# Nanobody variants against a Bacteroidales head-tail adaptor protein

The target was a head-tail adaptor protein from Bacteroidales.

Target sequence: MRAGLLREILVFEELQSVTSPSGAVKKEYAKVYTCKGYKKKLSPIRDANGINAMEEFTGNTLVFQMRYHPVINEKQRVLYQGYYYSISLLDRQISDNTYLVTLLKINT

Starting nanobody, numbered sequentially along the chain: EVQLVESGGGLVQPGGSLTLSCAASGSISNILRLAWYRQAPGKKRELVAGILRLGRKNYMDSVKGRFTISRDNAKNSVYLQMNSLRAEDTAVYYCTALIDYGSREESVAYWGQGTLVTVSS

Folding the sequences together gives this model.
Amino acid sequence: MRAGLLREILVFEELQSVTSPSGAVKKEYAKVYTCKGYKKKLSPIRDANGINAMEEFTGNTLVFQMRYHPVINEKQRVLYQGYYYSISLLDRQISDNTYLVTLLKINT
Amino acid sequence: EVQLVESGGGLVQPGGSLTLSCAASGSISNILRLAWYRQAPGKKRELVAGILRLGRKNYMDSVKGRFTISRDNAKNSVYLQMNSLRAEDTAVYYCTALIDYGSREESVAYWGQGTLVTVSS
């Protein structure tokens, strides 16, 4: 993967339990990682993740390539350009130590 | 720059215990994660345990119930309590810190030099 293609900023957040001084437990998202990724174009017939061009056209489904990091996992959410996404697929490419990540926009 | 210094490694008998310590120093404005990795001779480096800024812990399966990770935020330190040690736990143990440099900068991982743990009779 060419480093010059990694232009998109992705912020990974994970839901964590936080105990207040009074002992009350609340769940909140906290940042766990920030990286740059390459936004992939999608084919209308068959891509590596089974996503078609109509889903990308609506902005609901995105695919990024990024460097591998062990802190990233499928239970996290991703902030990208002001919107939150869930991780639908986290596919590790062993040959170049990257992730191919499929994101689904989280509806309100 | 961030510097990480591990200590507490050594020779121990099977069934014994050790505590590893790692102190972070330098420009340590926001540590997102502290973790311990290990590498045995001829094997790939593997995650042993991690602890996130808000305290969520994770462990590799083979050490669950035997190892405990903890952190002291005031001292910017992480600890690994290792109990019921086995020969397969023999490795160089590395401390790592994942640092946040803001909303438009990639997070950066820093690594210590490692401390050797040998479990042998």

All structures and effects on binding described here were predicted by computation, not measured in a laboratory.

## Trial 1: L98I and S107I

L98I with S107I was a large predicted regression from the starting design. In the binder's CDR3, Leu98 had rested against target Tyr33, His69 and Val71, while Ser107 had met target Tyr33 and hydrogen-bonded to the backbone of Thr34. The variant could not be placed reliably on the target. Branched isoleucine may have disturbed either site, and neither change was kept.

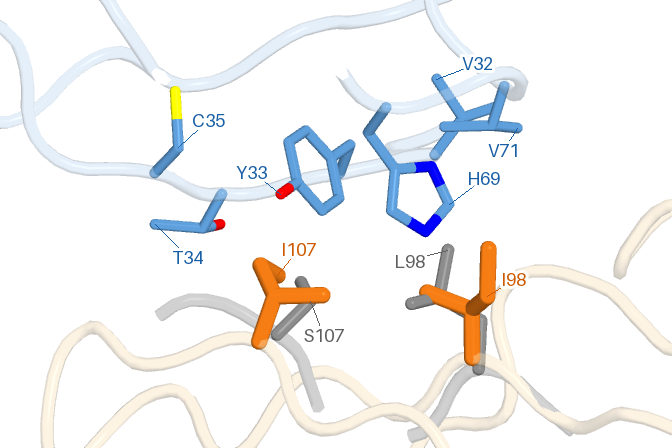
S107I and L98I on the earlier pose near target Tyr33, Thr34, His69 and Val71, with old side chains gray, new ones orange and target residues blue. Throughout, dashed lines are the polar contacts of just the one model drawn; the text goes by what most predictions agree on, which may be fewer bonds.

## Trial 2: S103D and S107L

Between the starting design and the S103D/S107L variant, the better predicted binder was the starting design, by far. In CDR3, Ser103 had only grazed target Ile9, Lys31 and Thr34, whereas Ser107 had paired backbone to backbone with target Thr34. No dependable complex emerged. Leucine, bulkier than serine and lacking its hydroxyl, may have fitted poorly so close to the target strand.

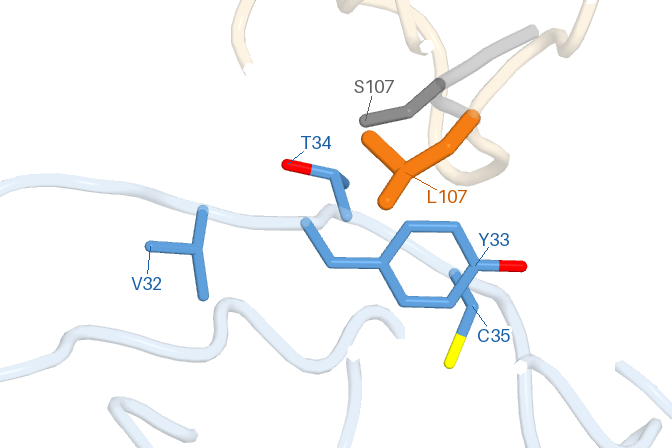
S107L on the earlier pose, beside target Val32, Tyr33, Thr34 and Cys35.

## Trial 3: L52S and S107F

The L52S/S107F variant was expected to bind far more weakly than the starting design. Leu52 in CDR2 had lain against target Gln16 and Val32, and serine offered much less nonpolar surface. Phenylalanine, meanwhile, put a large ring where binder Ser107 had approached target Thr34. Lost packing or crowding could explain the result, but the variant's placement was too uncertain to tell.

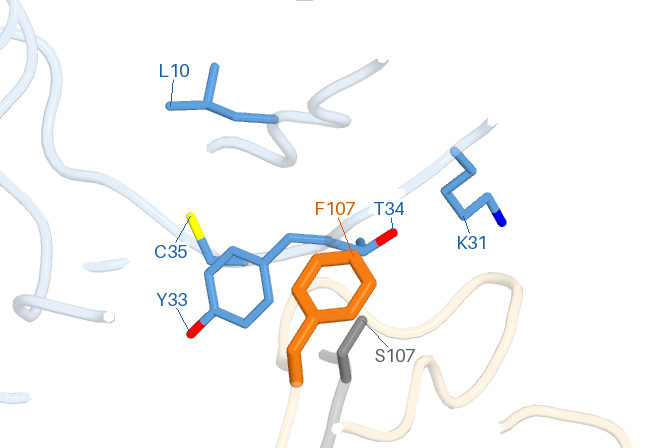
S107F on the earlier pose, near target Leu10, Lys31, Tyr33 and Thr34.

## Trial 4: R56D and E105L

According to the prediction, R56D with E105L made the starting binder much worse at holding the target. Arg56 in CDR2 had formed a salt bridge with target Glu14, while Glu105 in CDR3 had merely brushed target Thr34. No clear binding mode remained. Aspartate would set like charges together at the former bridge, a plausible cause that was not tested alone.

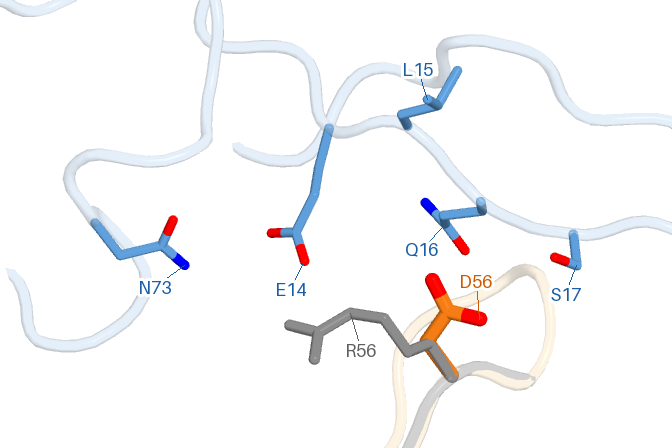
R56D on the earlier pose, near target Glu14, Gln16 and Asn73.

## Trial 5: L32F and R33K

Relative to the starting design, L32F with R33K seemed in the model to strongly disfavor complex formation. In CDR1, Leu32 had nestled against target Lys31 and Val32, and Arg33 against target Val71. The variant found no convincing position. Lysine preserved the charge, so altered shape at either site was perhaps responsible.

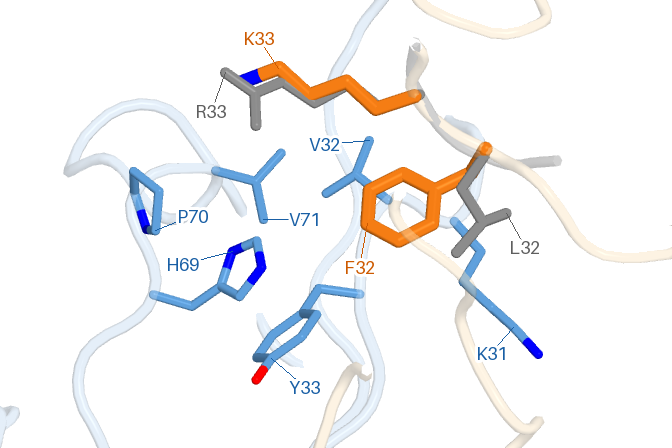
R33K and L32F on the earlier pose, near target Lys31, Val32 and Val71.

## Trial 6: L32M and L52Y

L32M with L52Y marked a steep predicted decline from the starting design. Both binder leucines had touched target Val32, with Leu32 also reaching target Lys31 and Leu52 target Gln16. Flexible methionine and bulky tyrosine may have matched this surface less well, although no trustworthy new contacts could be assigned.

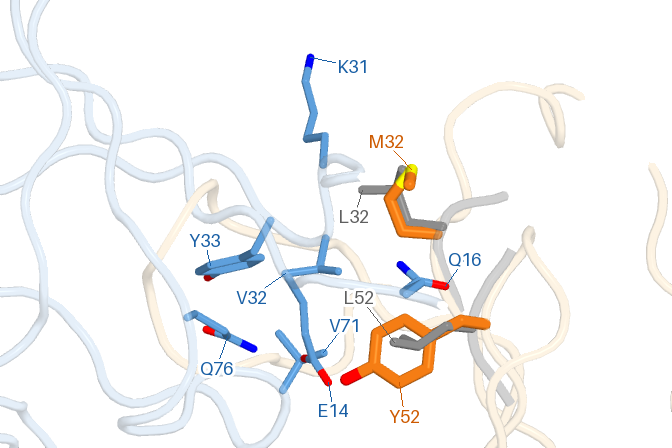
L52Y and L32M on the earlier pose, near target Gln16, Lys31 and Val32.

## Trial 7: A109E

Of the starting design and the A109E variant, the better predicted binder was the variant. Ala109 in CDR3 had scarcely reached His69 in a target loop, and the longer glutamate hydrogen-bonded to it. That gain apparently outweighed the loss of a hydrogen bond from binder Glu106 to the backbone of target Lys36. The variant became the best design so far.

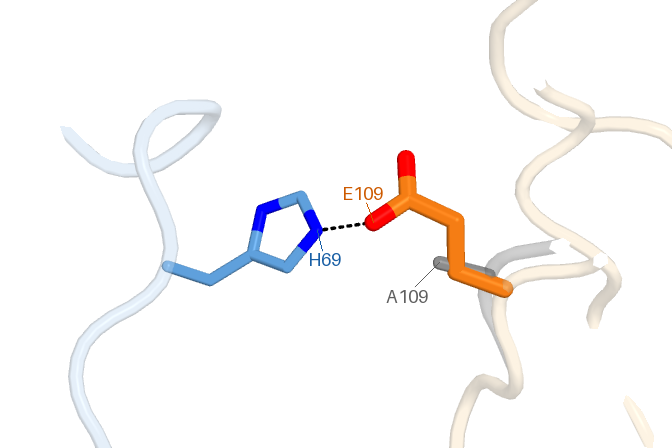
A109E beside target His69.

## Trial 8: G55E and R56K

The G55E/R56K variant was expected to bind much more weakly than the best design so far. In CDR2, Gly55 had skimmed target Gln16, and Arg56 had both leaned on target Glu14 and formed a salt bridge with it. The complex became uncertain even though lysine kept the positive charge. Arginine's geometry may have mattered, or the loop may have needed glycine's flexibility.

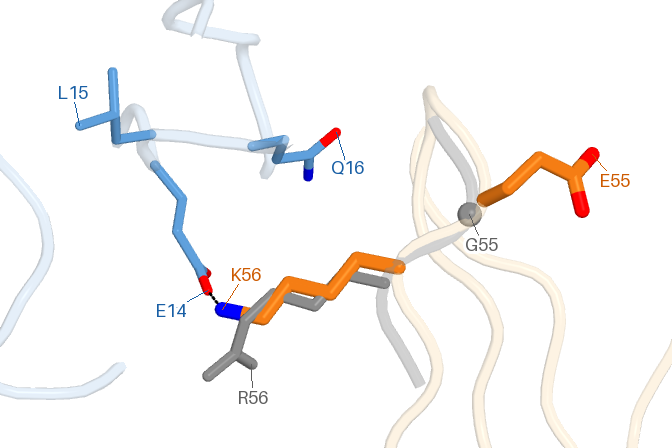
R56K and G55E near target Glu14, Leu15 and Gln16.

## Trial 9: L98S and R104E

In the prediction, L98S with R104E left the binder far worse at holding the target than the best design so far. In CDR3, Leu98 had covered target Tyr33 and His69, while Arg104 had made only glancing contact with target Lys36. No reliable arrangement was found. Losing nonpolar bulk beside the rings was a likely cost, though the charge reversal could also have contributed.

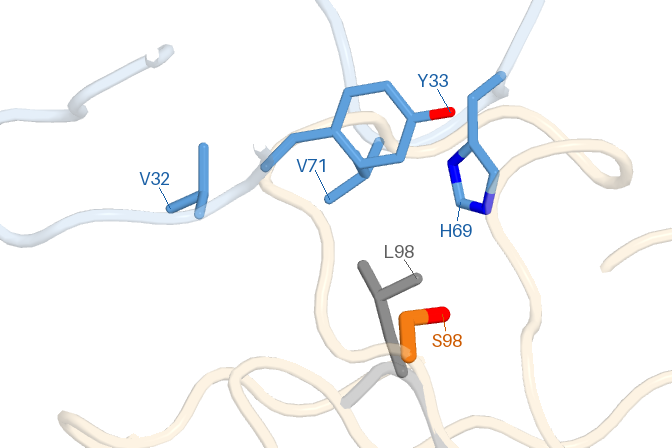
L98S on the earlier pose, near target Tyr33, His69 and Val71.

## Trial 10: S107M and E109D

Relative to the best design so far, S107M with E109D was computed to strongly disfavor complex formation. Binder Ser107 had hydrogen-bonded to the backbone of target Thr34, and binder Glu109 to target His69. The variant lacked a well-defined position. Aspartate may have been too short to reach the histidine, and methionine, like the other large replacements for Ser107, may have crowded the strand.

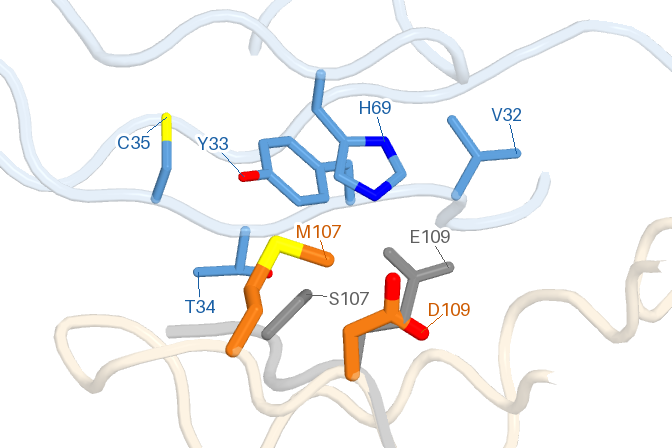
S107M and E109D on the earlier pose, near target Tyr33, Thr34 and His69.

## Trial 11: R33W and E109K

R33W with E109K was a predicted improvement on the best design so far. Where Arg33 in CDR1 had met only target Val71, tryptophan spread across target His69, Pro70 and Val71, a loop surface that plausibly suited its broad ring. Binder Lys109 lost the hydrogen bond to target His69. Elsewhere, binder Glu106 regained its bond to the backbone of target Lys36, and binder Leu54 lost contact with target Glu28. Both changes were carried forward.

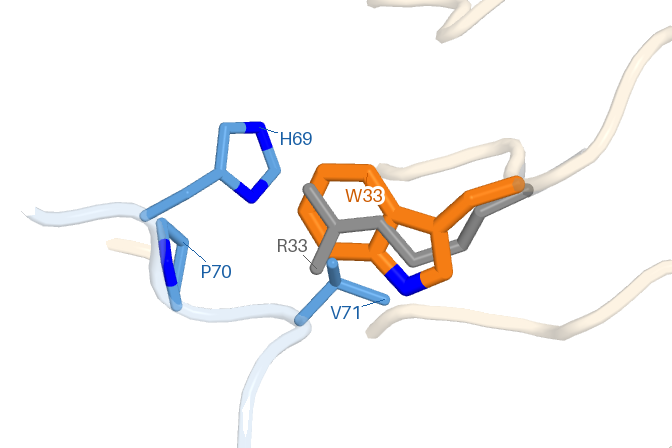
R33W beside target His69, Pro70 and Val71.

## Trial 12: W33R

Between the best design so far and its W33R variant, the former was by far the better predicted binder. Without the ring against target His69, Pro70 and Val71, the nanobody could no longer be placed with confidence. This reversal isolated binder Trp33 and indicated that it, rather than Lys109, had supplied the preceding gain.

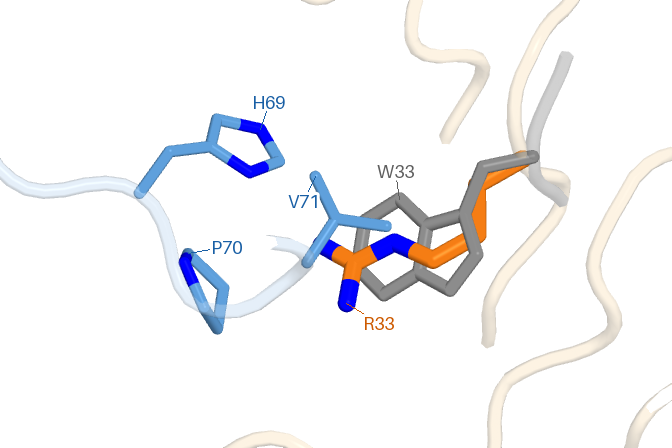
W33R on the earlier pose, beside target His69, Pro70 and Val71.

## Trial 13: S103D and K109E

The S103D/K109E variant was expected to bind more tightly than the best design so far. In CDR3, Ser103 had made only faint contacts, but aspartate settled against target Val11 and formed a salt bridge with target Lys31. Binder Glu109 restored the hydrogen bond to target His69, while binder Glu106 again lost its bond to the backbone of target Lys36. Either new carboxylate could have supplied the gain, and both were carried forward.

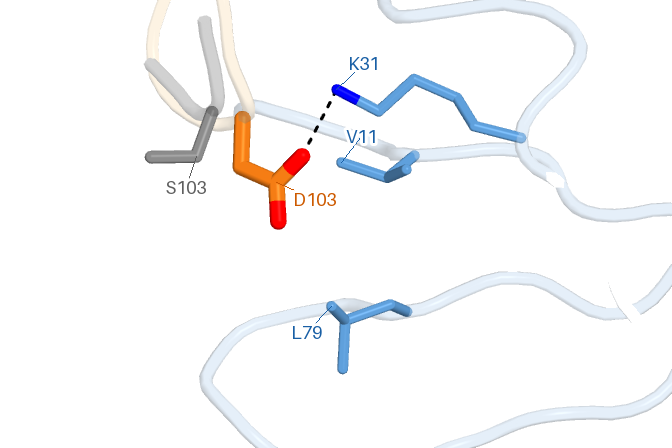
S103D near target Val11, Lys31 and Leu79.

## Trial 14: L32I and L98I

According to the prediction, L32I with L98I made the binder much worse at holding the target than the best design so far. Ile32 in CDR1 kept contact with target Val32 but lost Lys31, and binder Asp103 parted from target Val11 and Lys31. Ile98 in CDR3 touched target His69 as well as Tyr33, and binder Glu105 gained a salt bridge with target Lys36, yet these additions did not compensate. Branching nearer the backbone may have distorted the fit at either position.

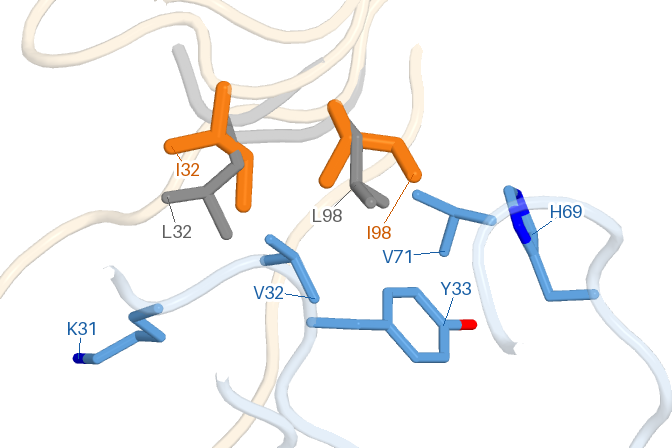
L98I and L32I near target Lys31, Val32, Tyr33 and His69.

## Trial 15: R53K and L54F

Relative to the best design so far, R53K with L54F seemed to leave modelled complex formation about the same. In CDR2, position 53 traded a marginal contact with target Ala30 for one with Gln16. Binder Phe54 kept leucine's contact with target Gln16, hydrogen-bonded to it through its own backbone, and reached target Val18 and Ala30. The contacts did not explain why this brought no gain, and neither change was kept.

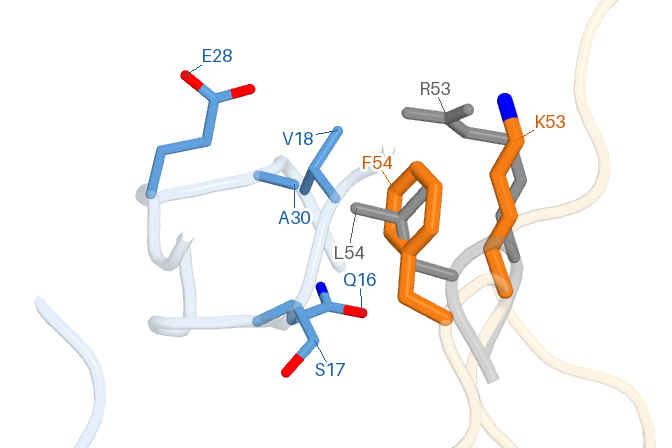
L54F and R53K near target Gln16, Val18 and Ala30.

## Trial 16: R53K and D103Y

R53K with D103Y made essentially no predicted difference from the best design so far. Lys53 in CDR2 had no lasting target contact, and Tyr103 in CDR3 gave up both target Val11 and the salt bridge to Lys31. The bridge thus appeared dispensable, suggesting that binder Glu109 may have mattered more in trial 13. Neither change was kept.

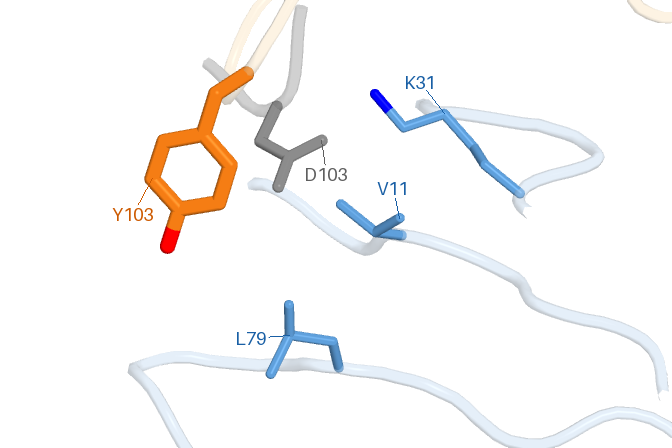
D103Y near target Val11, Lys31 and Leu79.

## Trial 17: W33L and D103W

Of the best design so far and the W33L/D103W variant, the former was predicted to bind far better. Leu33 in CDR1 retained target Val71 but lost His69, and Trp103 in CDR3 made no stable contact. New contacts from binder Tyr37, Leu54 and Glu105 to target Pro70, Ala30 and Ile9, respectively, did not compensate. Since binder position 103 had tolerated tyrosine, losing Trp33 was the likelier cause.

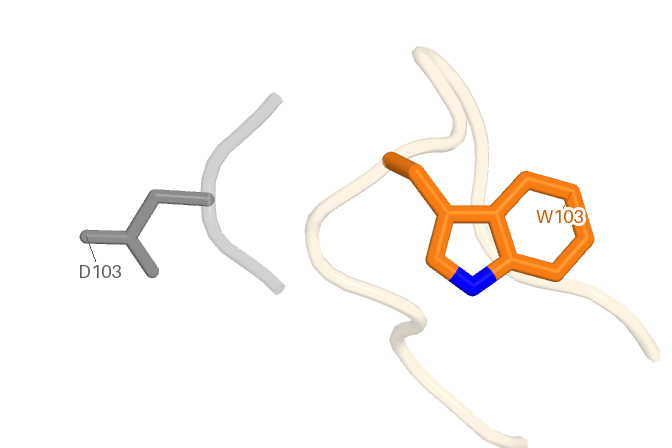
D103W with the old binder laid onto the new pose and no target residue near enough to draw.

## What the target wants from a binder

The best design overall came from trial 13. It carried R33W, S103D and A109E, had a confidently modelled interface, and was predicted to bind far better than the start.

Final sequence: EVQLVESGGGLVQPGGSLTLSCAASGSISNILWLAWYRQAPGKKRELVAGILRLGRKNYMDSVKGRFTISRDNAKNSVYLQMNSLRAEDTAVYYCTALIDYGDREESVEYWGQGTLVTVSS

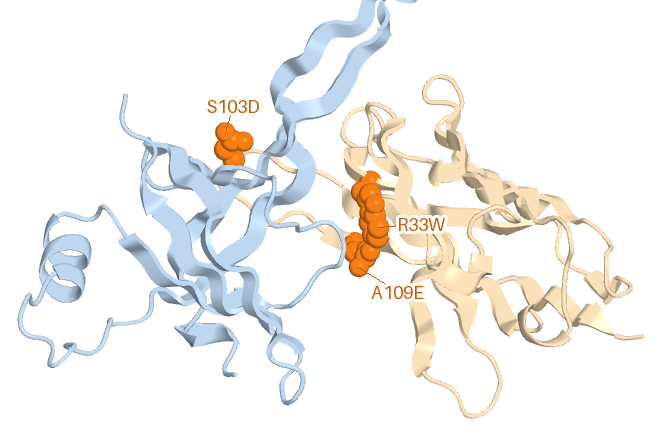
The whole final complex, with the target pale blue, the binder pale orange and the side chains changed by R33W, S103D and A109E as orange spheres.

The predictions favored a binder that engaged both the target's strands and its loop from His69 to Val71. At the loop, single changes supported a broad aromatic side chain, tryptophan, at binder position 33 and a long hydrogen-bonding one, glutamate, at 109. Framework Leu47 added contact with target Pro70.

Along the strands, the evidence came from paired changes and was less decisive. It favored leucines at binder positions 32, 52 and 98 over target Val32 and Tyr33, arginine at 56 opposite target Glu14, and a small serine at 107 beside the backbone of target Thr34. Binder Asp100, bridging to target Lys31, and binder Glu106, against target Cys35 and Lys36, were never varied. Binder positions 53, 54 and 103 appeared more tolerant.

The predictions argued against adding bulk at binder position 107, replacing Trp33 or Arg56, or exchanging those leucines even for similar side chains. Extra contacts alone did not ensure better predicted binding.